The target is an Lrp/AsnC family transcriptional regulator from the Stenosarchaea group.

Target sequence: MTVAYVLCVVSSGTEKETLDKLSQYDGVTDSFIVYGEYDIVLKIEVDSTDELRKFMTDVVRNIPAIERTTTLITI

Starting nanobody binder, numbered sequentially along the chain: QVQLVESGGGSVQPGESLRLSCQASGRIDSLNAVAWYRQAPGKQRELVARIKRSGSLEYGDSAWGRFTISRDNTRNTVYLQMTSLNVEDTAVYYCNGFLTSGRVSPDETDYWGRGTQVTVSS

Modelled complex:
């Protein structure tokens, strides 16, 4: 079990739609729209760091509204 | 393939309640998430409520405090209990099923019902 937090910057006005899309996944256990440098925070629980990498490359990168991400993996 | 069929819509007066049902052709507990969305004339479709396979619940801004989503696996059905209805709740309500093969797998499939009309008027 790997726990990570993914911080997203999204296009203006796309926060709710983007959160809605990402919150449907079983591994996204919490998701929030936030104020500050970032717009969205995701808590992600996956079985491996490889599964997280695939999520970032195959799901997150394919969402045009997401402009930038920062990933924090817990130890 | 999963087919989703909504029922329970209709016309009611402000302040009344309705219970919508979404029945699945396959096992409803095999879906990663089941959700209710609604679309009023001239507006974009919006999330009303979601129940995930884990049992986790999410409510859209429009549902806050008034609507409850629940799942009955034995009847293969997800419900939306709506209370304190007002005119702004008039919309077509759609059931959505979300399916992936893993926790965050990119092989997602969305299943949509045809919708059920809810009309709130005096």
């Amino acid at each position: 079990m790997t726990v990570a937090y993914v911080l997203c910057v999204v296009s203006s006005g796309t926060e709710k739609e983007t959160l809605d899309k990402l919150s449907q996944y079983d591994g996204v256990t919490d998701s929030f729209i936030v104020y500050g440098e970032y717009d969205i925070v995701l808590k992600i629980e996956v079985d491996s760091t490889d599964e997280l990498r695939k999520f970032m490359t195959d799901v997150v990168r394919n969402i045009p509204a997401i402009e930038r991400t920062t990933t924090l993996i817990t130890i | 393939q999963v087919q989703l069929v909504e029922s329970g819509g209709g016309s009611v007066q402000p302040g009344e309640s309705l219970r919508l049902s979404c029945q699945a052709s396959g096992r409803i507990d095999s879906l990663n998430a089941v959700a209710w969305y609604r679309q009023a004339p001239g507006k974009q479709r919006e999330l009303v409520a979601r129940i995930k396979r884990s049992g986790s619940l999410e409510y859209g801004d429009s549902a806050w405090g008034r609507f409850t989503i629940s799942r009955d696996n034995t009847r293969n059905t997800v419900y939306l209990q709506m209370t304190s209805l007002n005119v702004e709740d008039t919309a077509v309500y759609y059931c959505n099923g979300f399916l992936t093969s893993g926790r965050v797998s990119p092989d997602e499939t969305d299943y949509w019902g045809r919708g059920t009309q809810v009309t709130v008027s005096s």

The structures and binding effects described here are computed predictions, not measurements.

## Trial 1: position 105

Changing the binder's serine 105 to isoleucine is predicted to impair binding severely. The CDR3 serine only grazes target Tyr25, yet the variant cannot be placed reliably on the target. So light a contact does not explain the loss; a bulky, branched side chain may disturb the loop's shape.

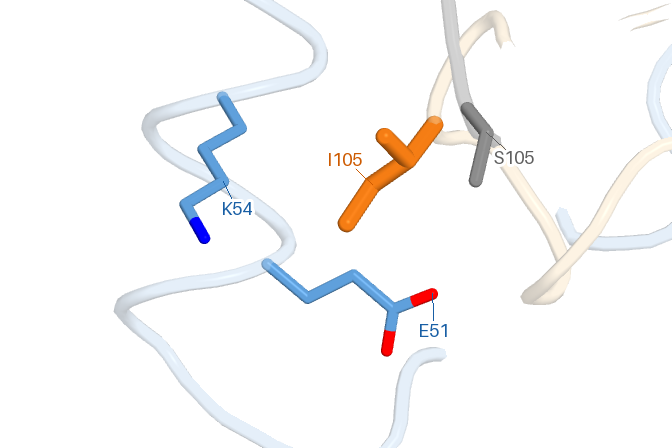
Serine 105 to isoleucine near target Glu51 and Lys54, with the old side chain gray, the new one orange and target residues blue. Here and below, any dashes link polar atoms that lie close in one sampled model; the description keeps to bonds found in a majority of the models.

## Trial 2: positions 32, 33 and 108

Substituting asparagine 32 to serine, alanine 33 to serine and glutamate 108 to alanine is expected to enhance affinity. In CDR1, the new hydroxyl at position 33 allows a hydrogen bond to the backbone of target Gln24, and binder Ser54 gains a backbone hydrogen bond to target Asp26. Positions 32 and 108 give up their hydrogen bonds to target Asp26 and Tyr25, respectively. Removing a carboxylate may suit this acidic surface, but no substitution can be credited individually. All three are carried forward in the new incumbent.

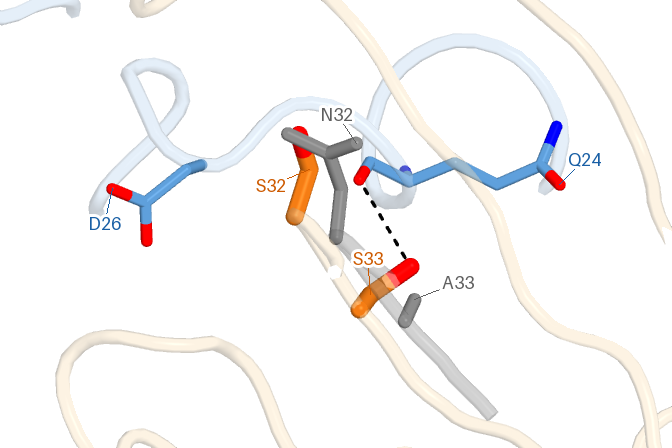
Asparagine 32 to serine and alanine 33 to serine, beside target Gln24 and Asp26.

## Trial 3: positions 50, 100 and 103

With arginine 50 to histidine, threonine 100 to isoleucine and arginine 103 to asparagine, computed binding goes down sharply. No dependable pose emerges. In the incumbent, Arg50 forms a salt bridge with target Asp20, Thr100 rests against target Tyr25, and Arg103 pairs its backbone with target Asp26 and Gly27. Losing two positive charges against an acidic partner is a plausible cause.

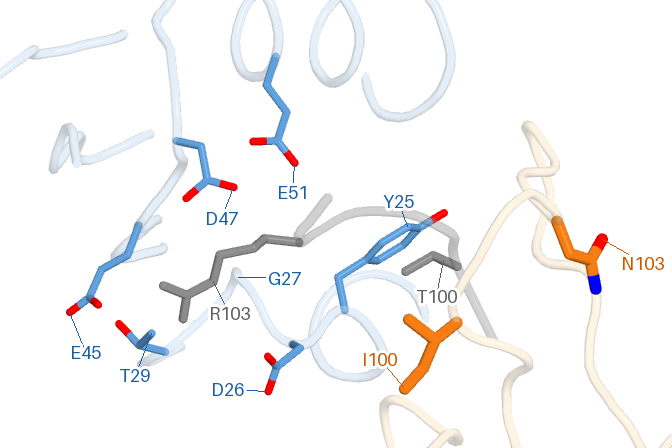
Arginine 103 to asparagine and threonine 100 to isoleucine, laid onto the incumbent's pose near target Tyr25, Asp26, Gly27 and Asp47.

## Trial 4: positions 32, 56 and 98

The combination of serine 32 to aspartate, serine 56 to threonine and phenylalanine 98 to leucine ranks far worse. Its placement is uncertain, leaving only the old contacts as a guide. Leucine lacks the flat ring that binder Phe98 lays against target Gln24 and Tyr25, while the new aspartate could repel target Asp26.

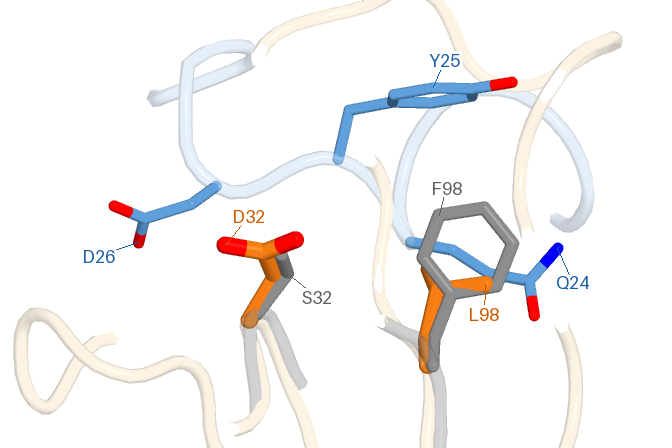
Phenylalanine 98 to leucine and serine 32 to aspartate, laid onto the incumbent's pose beside target Gln24, Tyr25 and Asp26.

## Trial 5: positions 33, 56 and 98

Together, serine 33 to phenylalanine, serine 56 to aspartate and phenylalanine 98 to methionine are expected to reduce affinity greatly. The complex has no credible arrangement. A ring at binder position 33 may crowd target Gln24, flexible methionine may fit less well than Phe98, and aspartate adds negative charge near target Thr29. Their effects cannot be separated.

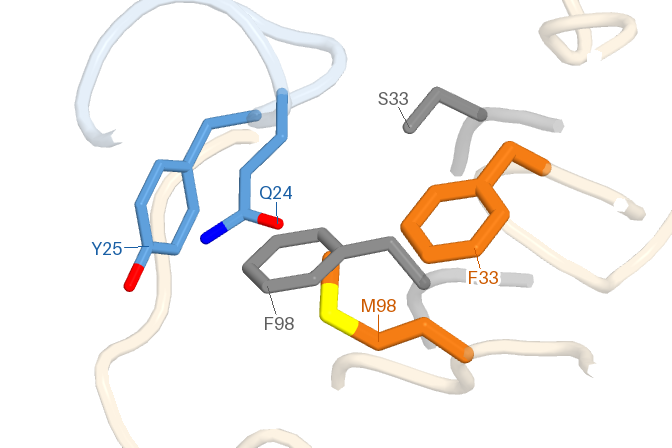
Phenylalanine 98 to methionine and serine 33 to phenylalanine, with target Gln24 and Tyr25.

## Trial 6: position 106

Proline 106 to isoleucine lowers computed binding substantially. Both side chains lie against target Asp58, but other contacts disappear: the hydrogen bonds from binder Ser33 and Ser54, and the packing of binder Val104 against target Tyr25. Proline restricts backbone motion, so its value probably lies in shaping CDR3.

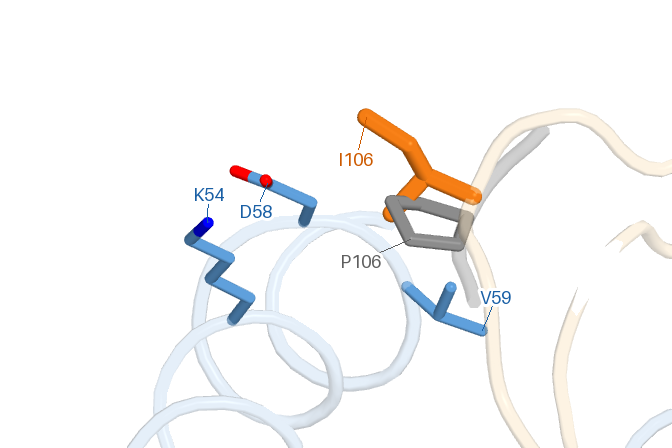
Proline 106 to isoleucine, near target Lys54, Asp58 and Val59.

## Trial 7: position 104

When valine 104 is changed to tryptophan, the design ranks much worse. The binder's valine nestles among target Tyr25, Gly27, Val46, Glu51 and Phe55, whereas the variant finds no convincing pose. This partly hydrophobic pocket appears too small for an indole ring.

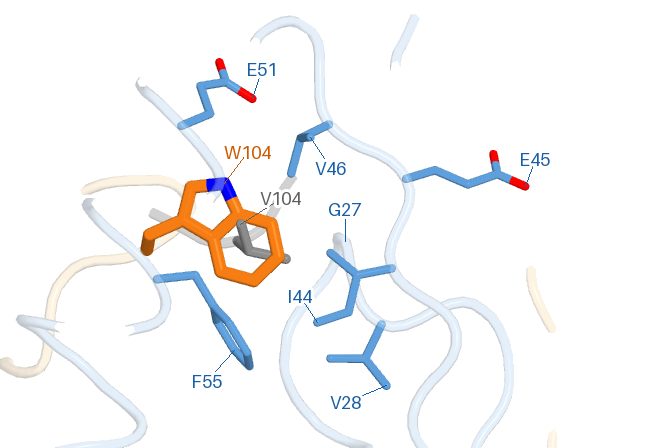
Valine 104 to tryptophan, among target Gly27, Val46, Glu51 and Phe55.

## Trial 8: position 54

Serine 54 to asparagine leaves computed binding essentially unchanged. This CDR2 position loses its backbone hydrogen bond to target Asp26, and binder Ser33 loses its bond to target Gln24. Meanwhile, binder Ser32 and Arg50 gain hydrogen bonds to target Asp26 and Ser23, respectively. These exchanges seem to balance, and the incumbent stays.

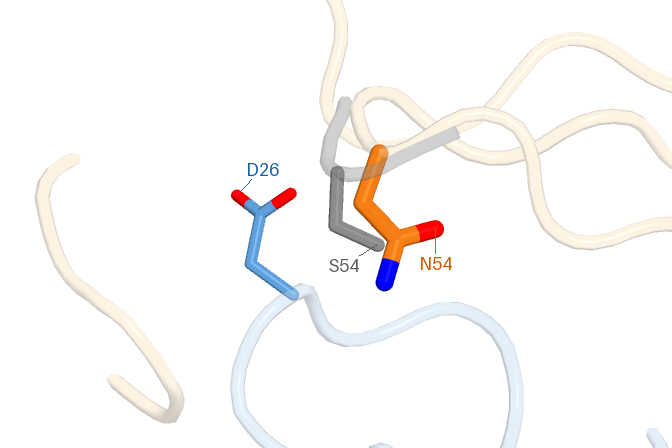
Serine 54 to asparagine, beside target Asp26.

## Trial 9: positions 32, 102 and 104

Substituting serine 32 to aspartate, glycine 102 to valine and valine 104 to alanine is predicted to impair binding heavily. No trustworthy pose remains. Alanine would underfill the pocket beside target Val46 and Phe55, replacing glycine could strain CDR3, and aspartate again brings a like charge near target Asp26. Any of these could contribute.

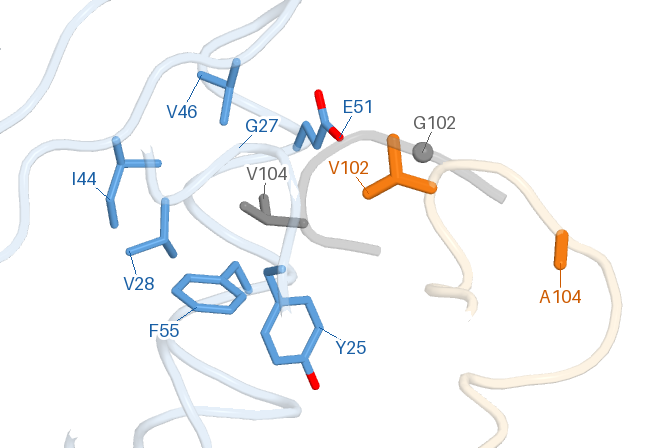
Valine 104 to alanine and glycine 102 to valine, laid onto the incumbent's pose near target Val46, Glu51 and Phe55.

## Trial 10: positions 32, 53 and 110

A variant carrying serine 32 to asparagine, arginine 53 to lysine and aspartate 110 to tyrosine ranks worse. Binder Lys53 packs against target Asp26 and makes a backbone hydrogen bond to it, but lacks arginine's salt bridge. Positions 32 and 110 still only brush the target. New hydrogen bonds elsewhere apparently fail to compensate, though the lost bridge is only one possible cause.

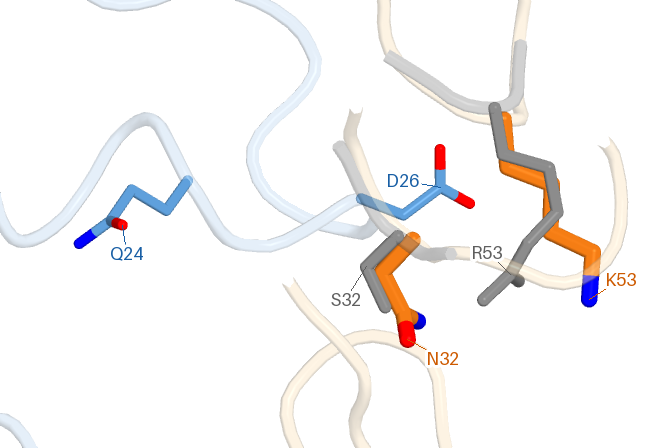
Arginine 53 to lysine and serine 32 to asparagine, with target Gln24 and Asp26.

## Trial 11: positions 104, 105 and 108

Valine 104 to isoleucine, serine 105 to leucine and alanine 108 to leucine send computed binding steeply down. The resulting pose is unreliable. All three enlarge CDR3 side chains, one in the pocket by target Phe55 and two at sites that merely skim target Tyr25. As in trial 1, the loop may not accommodate extra bulk.

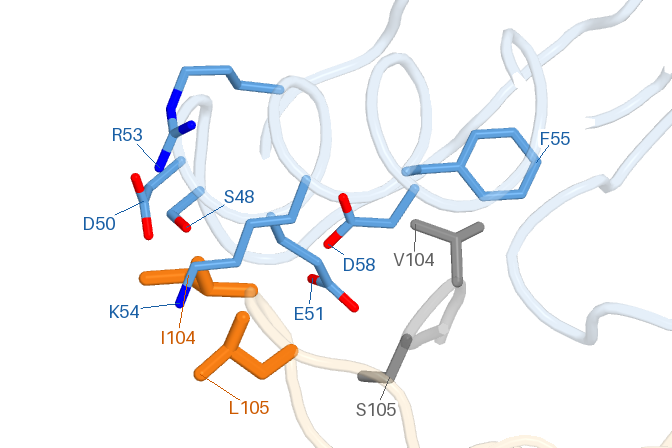
Valine 104 to isoleucine and serine 105 to leucine, laid onto the incumbent's pose near target Glu51, Lys54, Phe55 and Asp58.

## Trial 12: position 58

Changing glutamate 58 to methionine is predicted to improve binding. This CDR2 position trades a hydrogen bond to target Ser23 for packing against the same residue. Binder Leu47 now contacts target Asp20 and binder Ser32 bonds to target Asp26, although the hydrogen bonds from binder Ser33 and Ser54 lapse. Methionine probably helps by covering the target helix without bringing negative charge near its Asp20. It is carried forward, and this design becomes the incumbent.

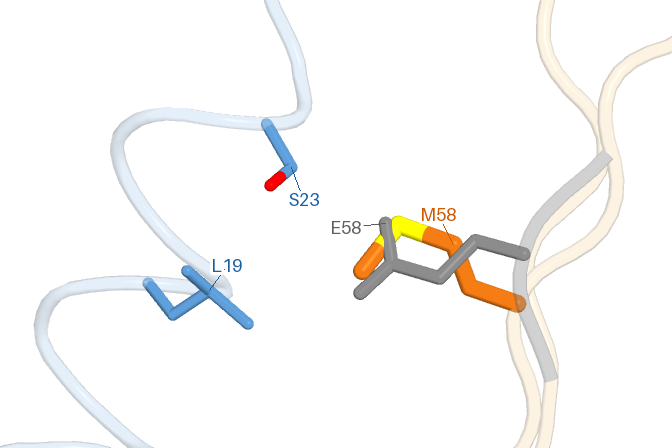
Glutamate 58 to methionine, next to target Leu19 and Ser23.

## Trial 13: position 53

Arginine 53 to leucine is expected to reduce affinity markedly. The salt bridge to target Asp26 gives way to a glancing contact, and binder Arg103 forms a bridge to that aspartate without rescuing the design. Together with trial 10, this suggests that position 53 benefits from arginine's charged guanidinium group.

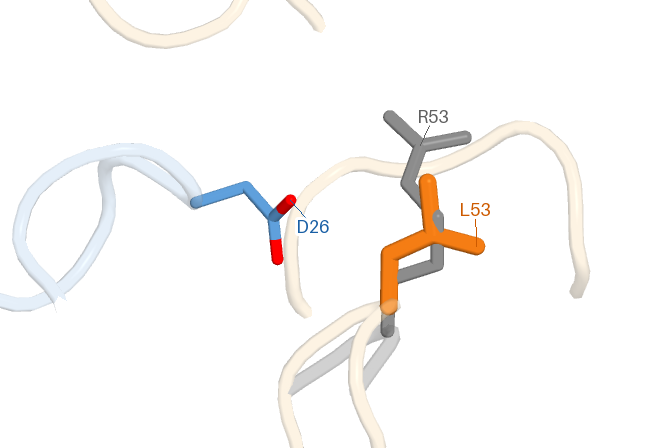
Arginine 53 to leucine, beside target Asp26.

## Trial 14: positions 99, 103 and 104

With leucine 99 to aspartate, arginine 103 to lysine and valine 104 to isoleucine, the design ranks far worse. Binder Lys103 keeps the backbone pairing and gains a salt bridge to target Asp47, but loses arginine's packing against target Met1 and Val46. Binder Ile104 still occupies the pocket, though neither position retains its backbone hydrogen bond to target Glu51. Position 99 has no lasting target contact in either form, so any harm there would be indirect.

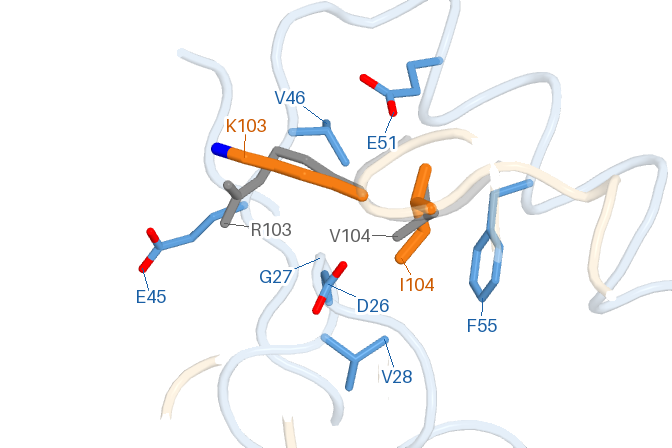
Arginine 103 to lysine and valine 104 to isoleucine, near target Asp26, Gly27, Val46, Glu51 and Phe55.

## Trial 15: position 52

Computed binding drops a long way with lysine 52 to valine. The binder's lysine donates hydrogen bonds to the backbone of target Ser23, Tyr25 and Val28, while valine scarcely reaches the surface. Carbonyl oxygens at the end of a helix suit an ammonium group, which likely explains why a short, nonpolar side chain serves poorly.

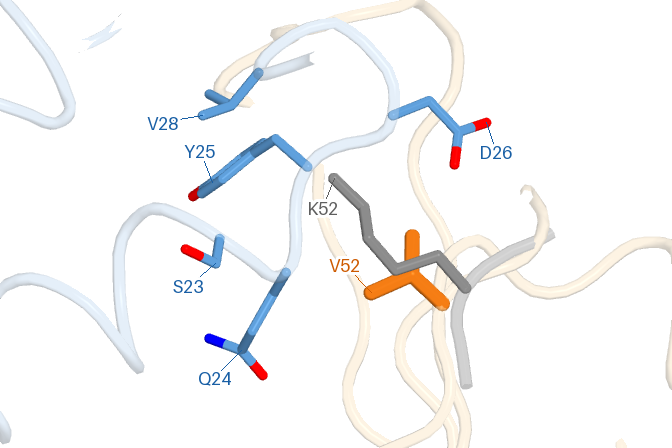
Lysine 52 to valine, with target Ser23, Tyr25, Asp26 and Val28.

## Trial 16: position 98

Phenylalanine 98 to glutamine is predicted to impair binding greatly. The ring's packing against target Gln24 and Tyr25 vanishes, and glutamine makes no stable contact. Framework residues Tyr37 and Leu47 also lose touch with target Asp20. This single substitution, consistent with trials 4 and 5, suggests that the aromatic ring helps seat the whole binder.

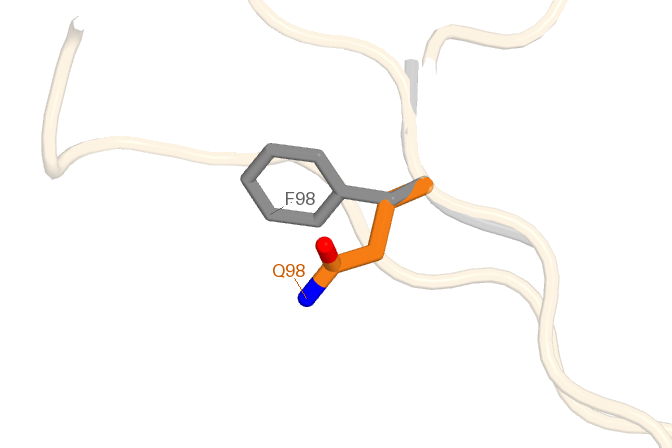
Phenylalanine 98 to glutamine, with the old binder laid onto the new pose and no target residue close enough to draw.

## The resulting design

The best design overall comes from trial 12 and carries asparagine 32 to serine, alanine 33 to serine, glutamate 58 to methionine and glutamate 108 to alanine. It ranks far better than the start, with moderate confidence in its predicted interface.

Final sequence: QVQLVESGGGSVQPGESLRLSCQASGRIDSLSSVAWYRQAPGKQRELVARIKRSGSLMYGDSAWGRFTISRDNTRNTVYLQMTSLNVEDTAVYYCNGFLTSGRVSPDATDYWGRGTQVTVSS

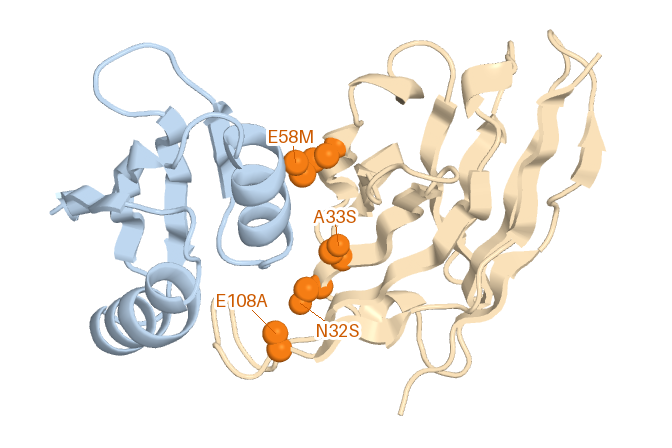
The whole final complex, with the target pale blue, the binder pale orange and side chains that differ from the start as orange spheres.

## What the target wants

The predictions favor a binder that meets the target's acidic surface with long, positive side chains: Arg50 at target Asp20, Arg53 at target Asp26, and Lys52 at the backbone where that helix ends. Binder Arg103 pairs its backbone with target Asp26 and Gly27, although its side chain is never tested alone. At target Lys16 the charges reverse, with binder Asp61 supplying the partner.

They also favor closely fitted packing: aromatic Phe98 against target Gln24 and Tyr25, compact Val104 beside target Val46 and Phe55, and uncharged Met58 over target Ser23. Proline at binder position 106 and serine at 105 appear to preserve the shape of CDR3, while small residues at 32, 33 and 108 are favored as a group.

The changes to avoid, by these predictions, are extra bulk at binder positions 104 and 105, loss of Pro106 or the Phe98 ring, and nonpolar replacements for Lys52 or Arg53. Added negative charge also looks unfavorable, though it is tested only alongside other substitutions.